# Mutating an antibody Fv against a Hypocreales peptidylprolyl isomerase

Target, a peptidylprolyl isomerase from Hypocreales (possibly one domain of it): MGVTKTTHTAGNGAQPSNGDTVTIEYTGYLKDPSKPNNKGDKFDSSVGRGDFVVKIGVGQVIKGWDEGVTKMKVGEKATLDISSDYGYGAKGFPGHIPPNSDLIFDVELKNVKK

Starting Fv: VH: DVQLQESGPSLVKPSQTLSLTCSVTGDNVNIGFWSWIRKFPGNRLEYMGYVFSFHTRYYNPSLKSRISITRDTSKNQYYLDLNSVTTEDTATYYCANSHFDYWGQGTLVTVSA VL: DIVLTQSPATLSVTPGNSVSLSCRASQSVSNDFHWYQQKSHESPRLLIKAVSTLASGIPSRFSGSGSGTDFTLSINSVETEDFGMYFCQQITRSSVTFGGGTKLEIK

Folding the sequences together gives this model.
Amino acid sequence: MGVTKTTHTAGNGAQPSNGDTVTIEYTGYLKDPSKPNNKGDKFDSSVGRGDFVVKIGVGQVIKGWDEGVTKMKVGEKATLDISSDYGYGAKGFPGHIPPNSDLIFDVELKNVKK
Amino acid sequence: DVQLQESGPSLVKPSQTLSLTCSVTGDNVNIGFWSWIRKFPGNRLEYMGYVFSFHTRYYNPSLKSRISITRDTSKNQYYLDLNSVTTEDTATYYCANSHFDYWGQGTLVTVSA
Amino acid sequence: DIVLTQSPATLSVTPGNSVSLSCRASQSVSNDFHWYQQKSHESPRLLIKAVSTLASGIPSRFSGSGSGTDFTLSINSVETEDFGMYFCQQITRSSVTFGGGTKLEIK
């Protein structure tokens, strides 16, 4: 039913607009309410592999990122709590993301280029 | 509709690197995992590996160190590089989407001196 | 890792008869288990997903069953367009493997 952003470190830099290129460090987990901070199995991360660079707000990533990251400022570290319909939906991905999985992403917005 | 199409050379010499491109329309290579599969003479299929989301990769252990799967987010394409090929790498190469309900037409690559 | 063994390797059948194709896993696998058909000079075609669910556009004469280590693809009243190769596949987070295939040919 959407994305909820919880800010851990405030940013004071630029806020991305739709179509801007963002540089992000992230870690993604399946949401599991039985686990600390609702973080279940990790399914993807950029940590130790180079930052992720992508256009935001234009459907090149899941909807939860398009809506969550565009509310962040450069320097911000936040957690995005993303409902399955803003993630990978009813289909999921075989062997990786079960059907109807809610997601937790830890995200740091490192740069925005217009 | 989702469409995938392989492109690249049809003939590669032993010891060279085989490089193939999968072009995708109707879906987004940044979301989900995107696969390479090959079929050998004699009709055996081998799953080669995938790129998942942005940074997670899986490579078949039998191809370890020789295989790299990458993607270009701006072109909606993903790539196979297979190093140090031998005649045993002669096969038809396919790309496929996360659910394996869409496959490319396949491209025959022959490794021959 | 997980080996899928398909049997028989070749199955000769007269059109109109029914057949069953077997796929056995070396260890228990999840329900992310699929069946494919591949005809000469064509790409693999998804027939059955998640053990028993027909993929879009697949005739109801195809069906799948099984769990754990033993899986079966059944074809009721084989038609001439059904001849070709059949593959099983299992998917886990860190392993995707295909069976060796069963060739379905005209008797």

The site is an aromatic-rich pocket lined by Y26, F43, F52, V61, W65 and Y88, with D44 alongside and a K91–I97 loop at its rim. CDR-H2 reaches into the pocket, while CDR-H3 and the light chain meet the loop.

H: and L: mark the antibody's heavy and light chains, each numbered sequentially, and unprefixed residues are the target's. Each mutant is compared with the template, the best design so far. All structures and binding effects here are computed, not measured.

## 1. H:S53T/H:F54Y/H:H99Y

H:S53 grazes D44 and Y88, and H:F54 sits against Y26, F52, V61 and W65. H:H99 lies along K91, F93 and P94, hydrogen-bonding to the G92 backbone.

Carrying these mutations, the binder is predicted to grip the target more strongly than the starting design does, and becomes the template. H:T53 and H:Y99 reproduce the old contacts. H:Y54 keeps its packing and adds hydrogen bonds to D44 and the I62 backbone. A ring that also satisfies a polar group in the pocket plausibly helps, though no mutation is isolated.

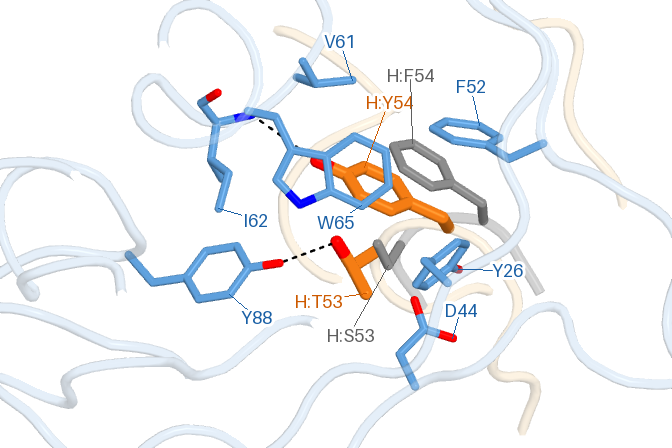
H:F54Y and H:S53T near Y26, D44, I62 and W65, with old side chains gray, new ones orange and target residues blue. Only one of the repeated predictions is pictured each time, with dashes for its possible hydrogen bonds; the text counts only contacts that most of the models share.

## 2. H:G32Y/H:Y50H/H:S98I

H:G32 brushes F93, H:S98 rests against it, and H:Y50 both contacts and hydrogen-bonds to H96.

On this prediction, the trio would make binding much weaker. H:Y32 reaches F93 and H:H50 keeps the hydrogen bond, but H:I98 loses contact. H:Y99 also leaves F93, and the L:R93 salt bridge to D41 breaks. Extra bulk around F93 may be displacing its other partners.

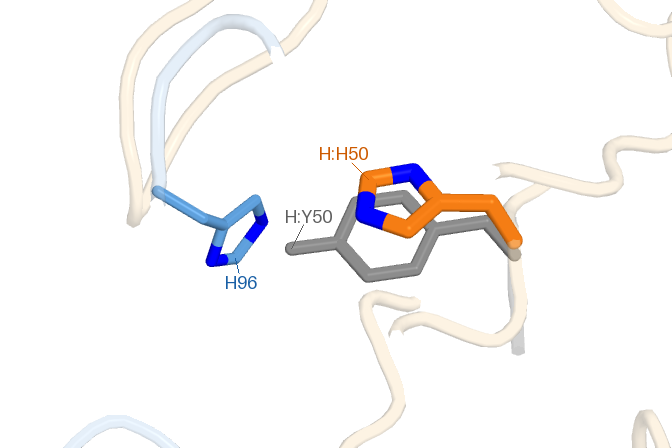
H:Y50H beside H96.

## 3. H:I31V/H:S98R/H:H99 position: H:Y99Q

H:I31 touches V61, I62 and Y88. H:S98 meets F93, and H:Y99 covers K91, F93 and P94 while bonding to G92.

Once these are introduced, the modelled interaction weakens sharply. H:V31 loses I62, H:R98 only skims the rim loop, and H:Q99 has no lasting contact. L:D32 and L:I91 let go of the loop too. Flexible polar chains probably make poor substitutes for a flat ring against phenylalanine and proline.

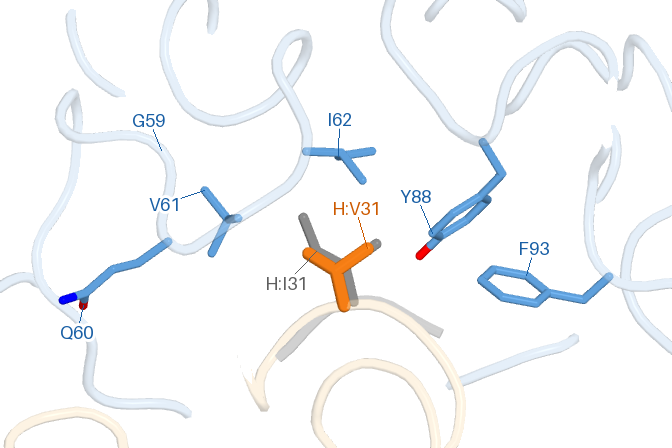
H:I31V near V61, I62 and Y88.

## 4. H:F52L/H:Y54S/H:Y99L

H:F52 leans on F93 and I97, H:Y54 fills the pocket, and H:Y99 lines the rim loop.

With these changes, the expected interaction is far weaker than the template's. No reliable binding pose emerges, so there are no new contacts to read. Removing three rings at once likely sacrifices too much buried surface.

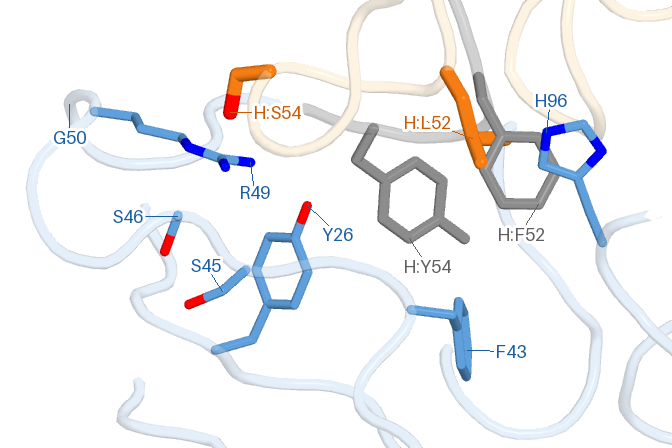
H:Y54S and H:F52L laid onto the template's pose, near Y26, F43 and H96.

## 5. H:N30L/H:F33L/L:A55E

H:N30 hydrogen-bonds to the Q60 backbone, H:F33 touches F93, P94 and H96, and L:A55 has no stable target contact.

The prediction is that this set would strengthen binding, making it the new template. H:L30 trades the hydrogen bond for packing against F52, H:L33 retains only H96, and L:E55 stays off the target. Covering F52 may be worth more than an exposed hydrogen bond that water can replace, but the contacts explain the gain only partly.

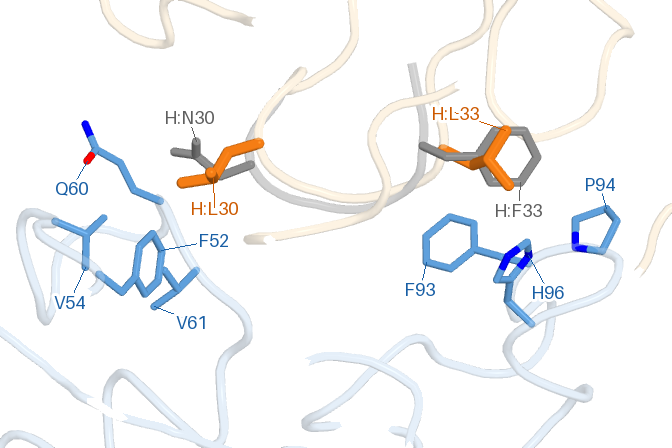
H:F33L and H:N30L with F52, Q60, F93 and H96.

## 6. H:F52L/H:Y54F/L:R93K

H:F52 now nestles among F43, F93, H96 and I97. H:Y54 bonds to D44 and I62, while L:R93 pairs with D41 and holds H96.

With these in place, predicted binding falls steeply. H:L52 loses F43 and I97. H:F54 still fills the pocket, even reaching F105, but makes neither hydrogen bond. L:K93 merely brushes G95, so keeping the charge does not keep the salt bridge. These conservative-looking swaps each give something up, and the losses may add together.

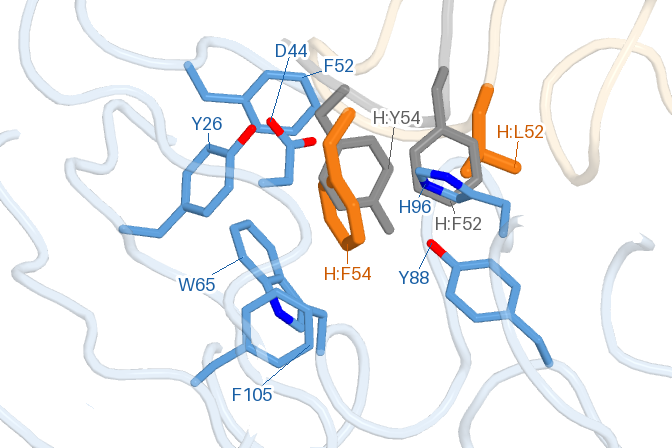
H:Y54F and H:F52L among Y26, W65, H96 and F105.

## 7. H:Y50D/H:Y54N/H:T56G

H:Y50 holds H96, H:Y54 occupies the pocket, and H:T56 hydrogen-bonds to D44 and the F43 backbone.

This mutant's computed interaction is much weaker than the template's, and its placement is uncertain. Asparagine probably underfills the pocket, while glycine removes the hydroxyl next to D44 and may loosen CDR-H2.

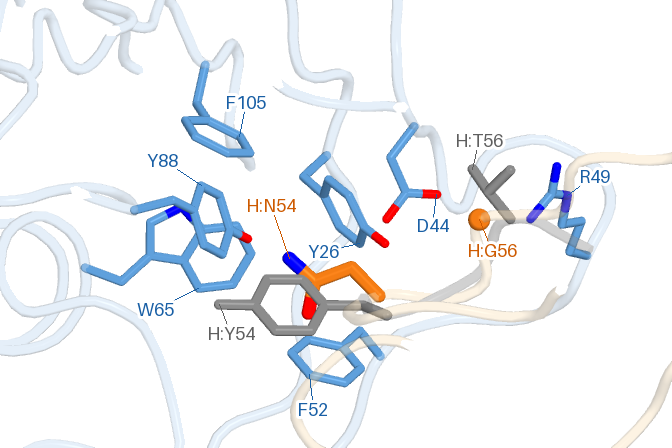
H:Y54N and H:T56G near Y26, D44, R49 and W65.

## 8. H:F52L/H:Y99K/L:I91L

H:F52 bridges F43 and the rim loop, H:Y99 spans K91 to P94, and L:I91 touches P94.

By this prediction, the three would weaken binding greatly. H:L52 again misses F43 and I97, and H:K99 and L:L91 both disengage. A new salt bridge from H:D27 to K91 does not rescue the mutant, suggesting that nonpolar cover of this loop matters more than a peripheral charge pair.

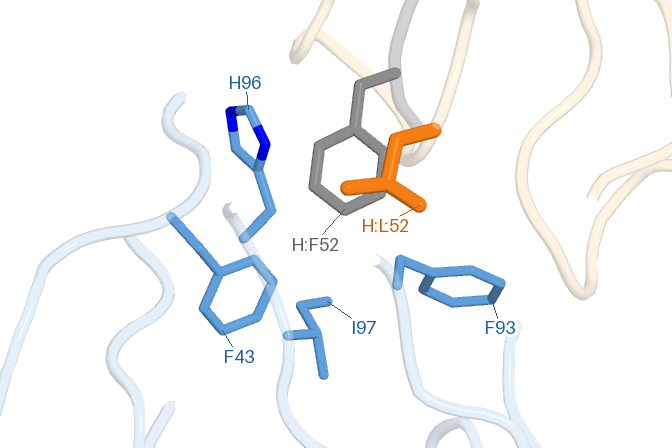
H:F52L beside F43, F93, H96 and I97.

## 9. H:L30V/H:L33Y/H:Y54W

H:L30 rests on F52 and H:L33 on H96, with H:Y54 seated in the pocket.

Once these go in, the modelled interaction becomes much weaker. H:Y33 adds F93 and a hydrogen bond to the P94 backbone, but the shorter H:V30 loses F52. H:W54 retains only Y26 and F52, without either hydrogen bond. The indole may be too broad to settle against V61 and W65.

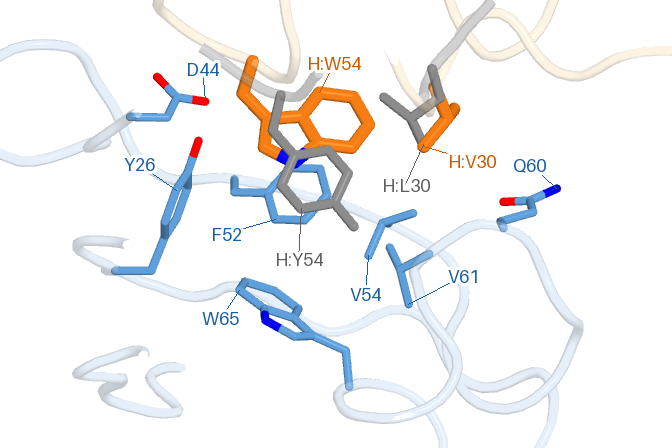
H:Y54W and H:L30V near Y26, F52, V61 and W65.

## 10. H:L30D/H:Y50T/H:Y54E

H:L30 covers F52, H:Y50 meets H96, and H:Y54 is surrounded by nonpolar side chains.

Carrying this set, the binder is expected to hold far more weakly than the template, and no trustworthy pose is found. Burying a carboxylate in a greasy pocket near the acidic D44 is likely costly, and aspartate is a poor partner for F52.

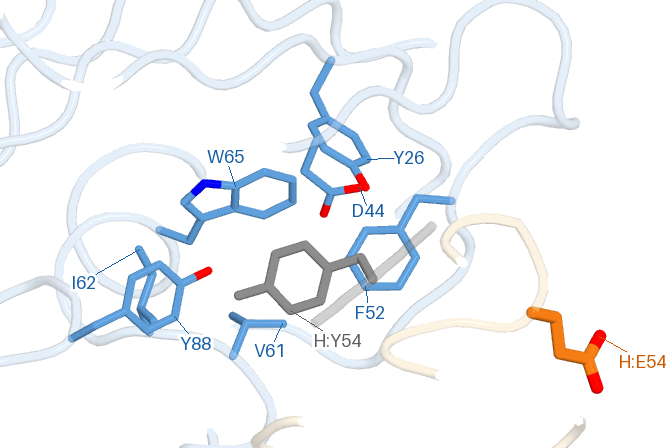
H:Y54E laid onto the template's pose, among Y26, D44, V61 and W65.

## 11. H:Y54T/H:H55F/H:Y99W

H:Y54 sits in the pocket and H:Y99 on the rim. H:H55 tucks against Y26, S45, S46, R49 and F52, with hydrogen bonds to Y26, D44, R49 and G50.

As modelled, these would make binding much weaker. H:W99 preserves the tyrosine's contacts, so suspicion falls on CDR-H2. H:T54 keeps only F52 and the D44 bond. H:F55, whose ring has no nitrogens to offer, retains just the backbone bond to R49 from that polar network.

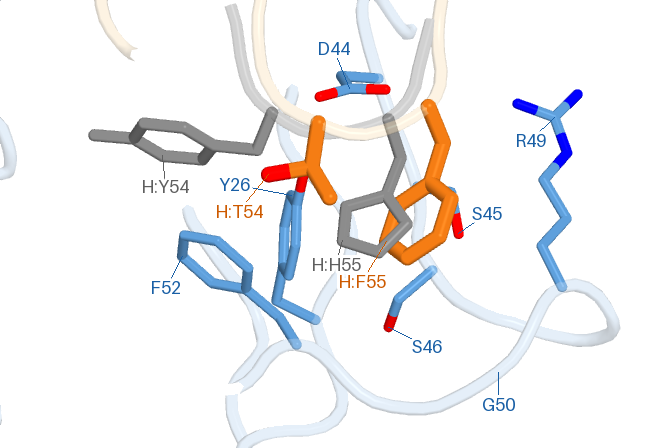
H:H55F and H:Y54T near Y26, D44, R49 and G50.

## 12. H:I31N/H:Y50S/L:V96I

H:I31 contacts V61 and Y88, H:Y50 packs and bonds with H96, and L:V96 makes no persistent contact.

After these substitutions the predicted interaction strengthens, and this mutant becomes the template. H:N31 touches the target only lightly, H:S50 loses contact, and L:I96 grazes H96. Meanwhile H:Y58 settles onto H96, and H:T53 switches its hydrogen bond from Y88 to D44. Shrinking H:Y50 may let its neighbours fit better, though the contacts give no clear cause. Losing that tyrosine is therefore unlikely, by itself, to explain mutants 2, 7 and 10.

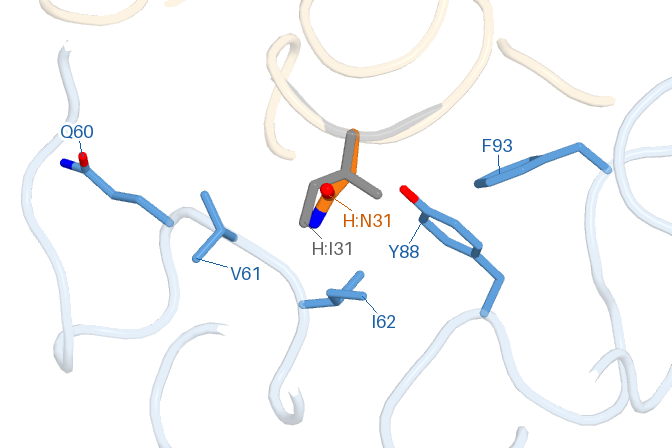
H:I31N near Q60, V61, Y88 and F93.

## 13. H:T56S/L:D32Q/L:I91D

H:T56 bonds to F43 and D44. L:D32 lies against P94 and bonds to the G95 backbone, while L:I91 skims P94 to H96.

This combination gives a computed interaction far weaker than the template's. H:S56 keeps every hydrogen bond and L:D91 gains contact with P94 and G95, but L:Q32 and L:R93 both lose their G95 bonds. A disturbed light-chain grip is plausible, although the contacts hardly account for so large a drop.

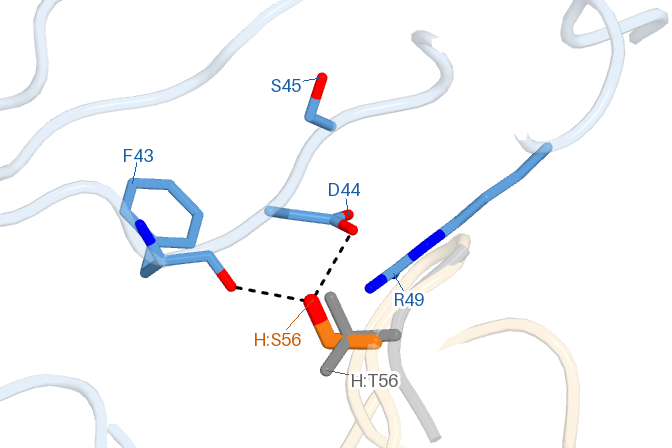
H:T56S beside F43 and D44.

## 14. H:G32V/H:T53N/H:Y54V

H:G32 lies just within reach of F93, H:T53 bonds to D44 and touches Y88, and H:Y54 plugs the pocket.

On this prediction, binding would be far weaker, with no dependable pose. Valine is nonpolar but presumably too short for the pocket, and the other two changes may distort the neighbouring loops.

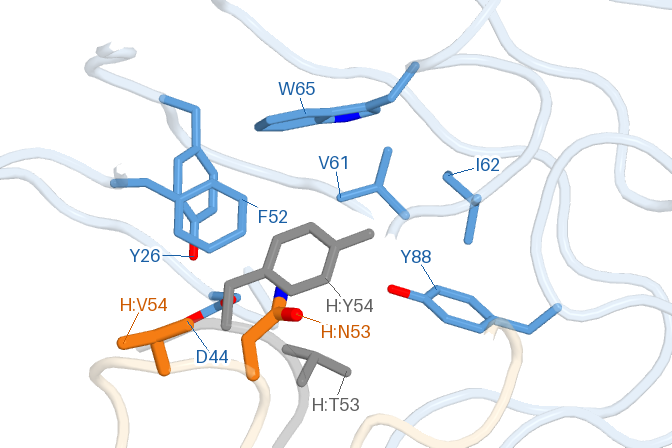
H:Y54V and H:T53N near D44, V61, W65 and Y88.

## 15. H:G32T/H:Y99P/L:I91E

H:G32 and L:I91 lightly touch the rim loop, while H:Y99 lies along it and bonds to G92.

Once these are introduced, the expected interaction weakens markedly. H:T32 still only brushes F93, and L:E91 gains a hydrogen bond to H96. H:P99 loses its hold, H:S98 leaves F93, and L:D32 releases G95. Proline lacks both an aromatic face and a backbone NH, and may reshape this short CDR-H3.

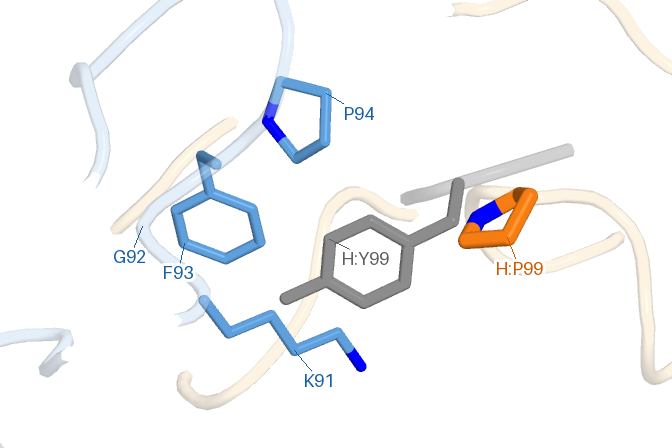
H:Y99P beside K91, G92, F93 and P94.

## What this target wants

The best design is mutant 12, which combines the mutations of mutants 1, 5 and 12. It has a confidently modelled interface and is predicted to bind far better than the start.

Final Fv: VH: DVQLQESGPSLVKPSQTLSLTCSVTGDNVLNGLWSWIRKFPGNRLEYMGSVFTYHTRYYNPSLKSRISITRDTSKNQYYLDLNSVTTEDTATYYCANSYFDYWGQGTLVTVSA VL: DIVLTQSPATLSVTPGNSVSLSCRASQSVSNDFHWYQQKSHESPRLLIKAVSTLESGIPSRFSGSGSGTDFTLSINSVETEDFGMYFCQQITRSSITFGGGTKLEIK

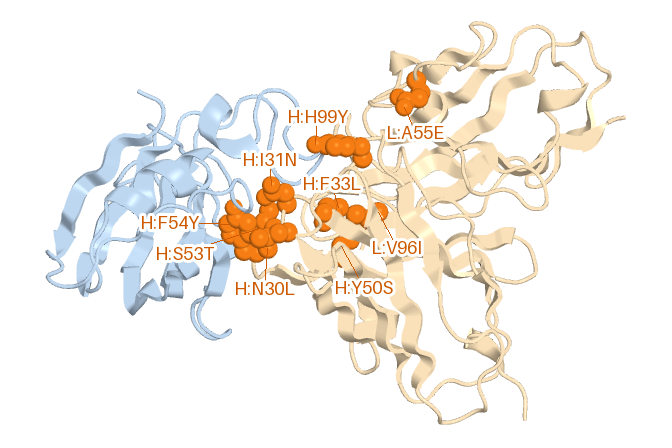
The final complex, with the target pale blue, the binder pale orange and side chains that differ from the start as orange spheres.

Every mutant changes three residues, so preferences at single positions are inferences. The predictions favor a CDR-H2 anchor built around tyrosine at H:54, which fills the pocket and bonds to I62 and D44. Around it, they favor phenylalanine at H:52 between F43 and the rim loop, histidine at H:55 for Y26 and G50, and small hydroxyl residues at H:53 and H:56 for D44.

On the rim loop, they favor an aromatic at H:99, with tyrosine the best supported, plus L:D32 for G95 and L:R93 for D41. Leucine at H:30 suits the nonpolar face of F52, while H:31, H:33 and H:50 tolerate smaller residues.

Avoid small, charged or oversized side chains at H:54, nonaromatic ones at H:52 and H:99, and added bulk at H:32 and H:98. Every mutant carrying one of these is predicted to bind much more weakly than its template.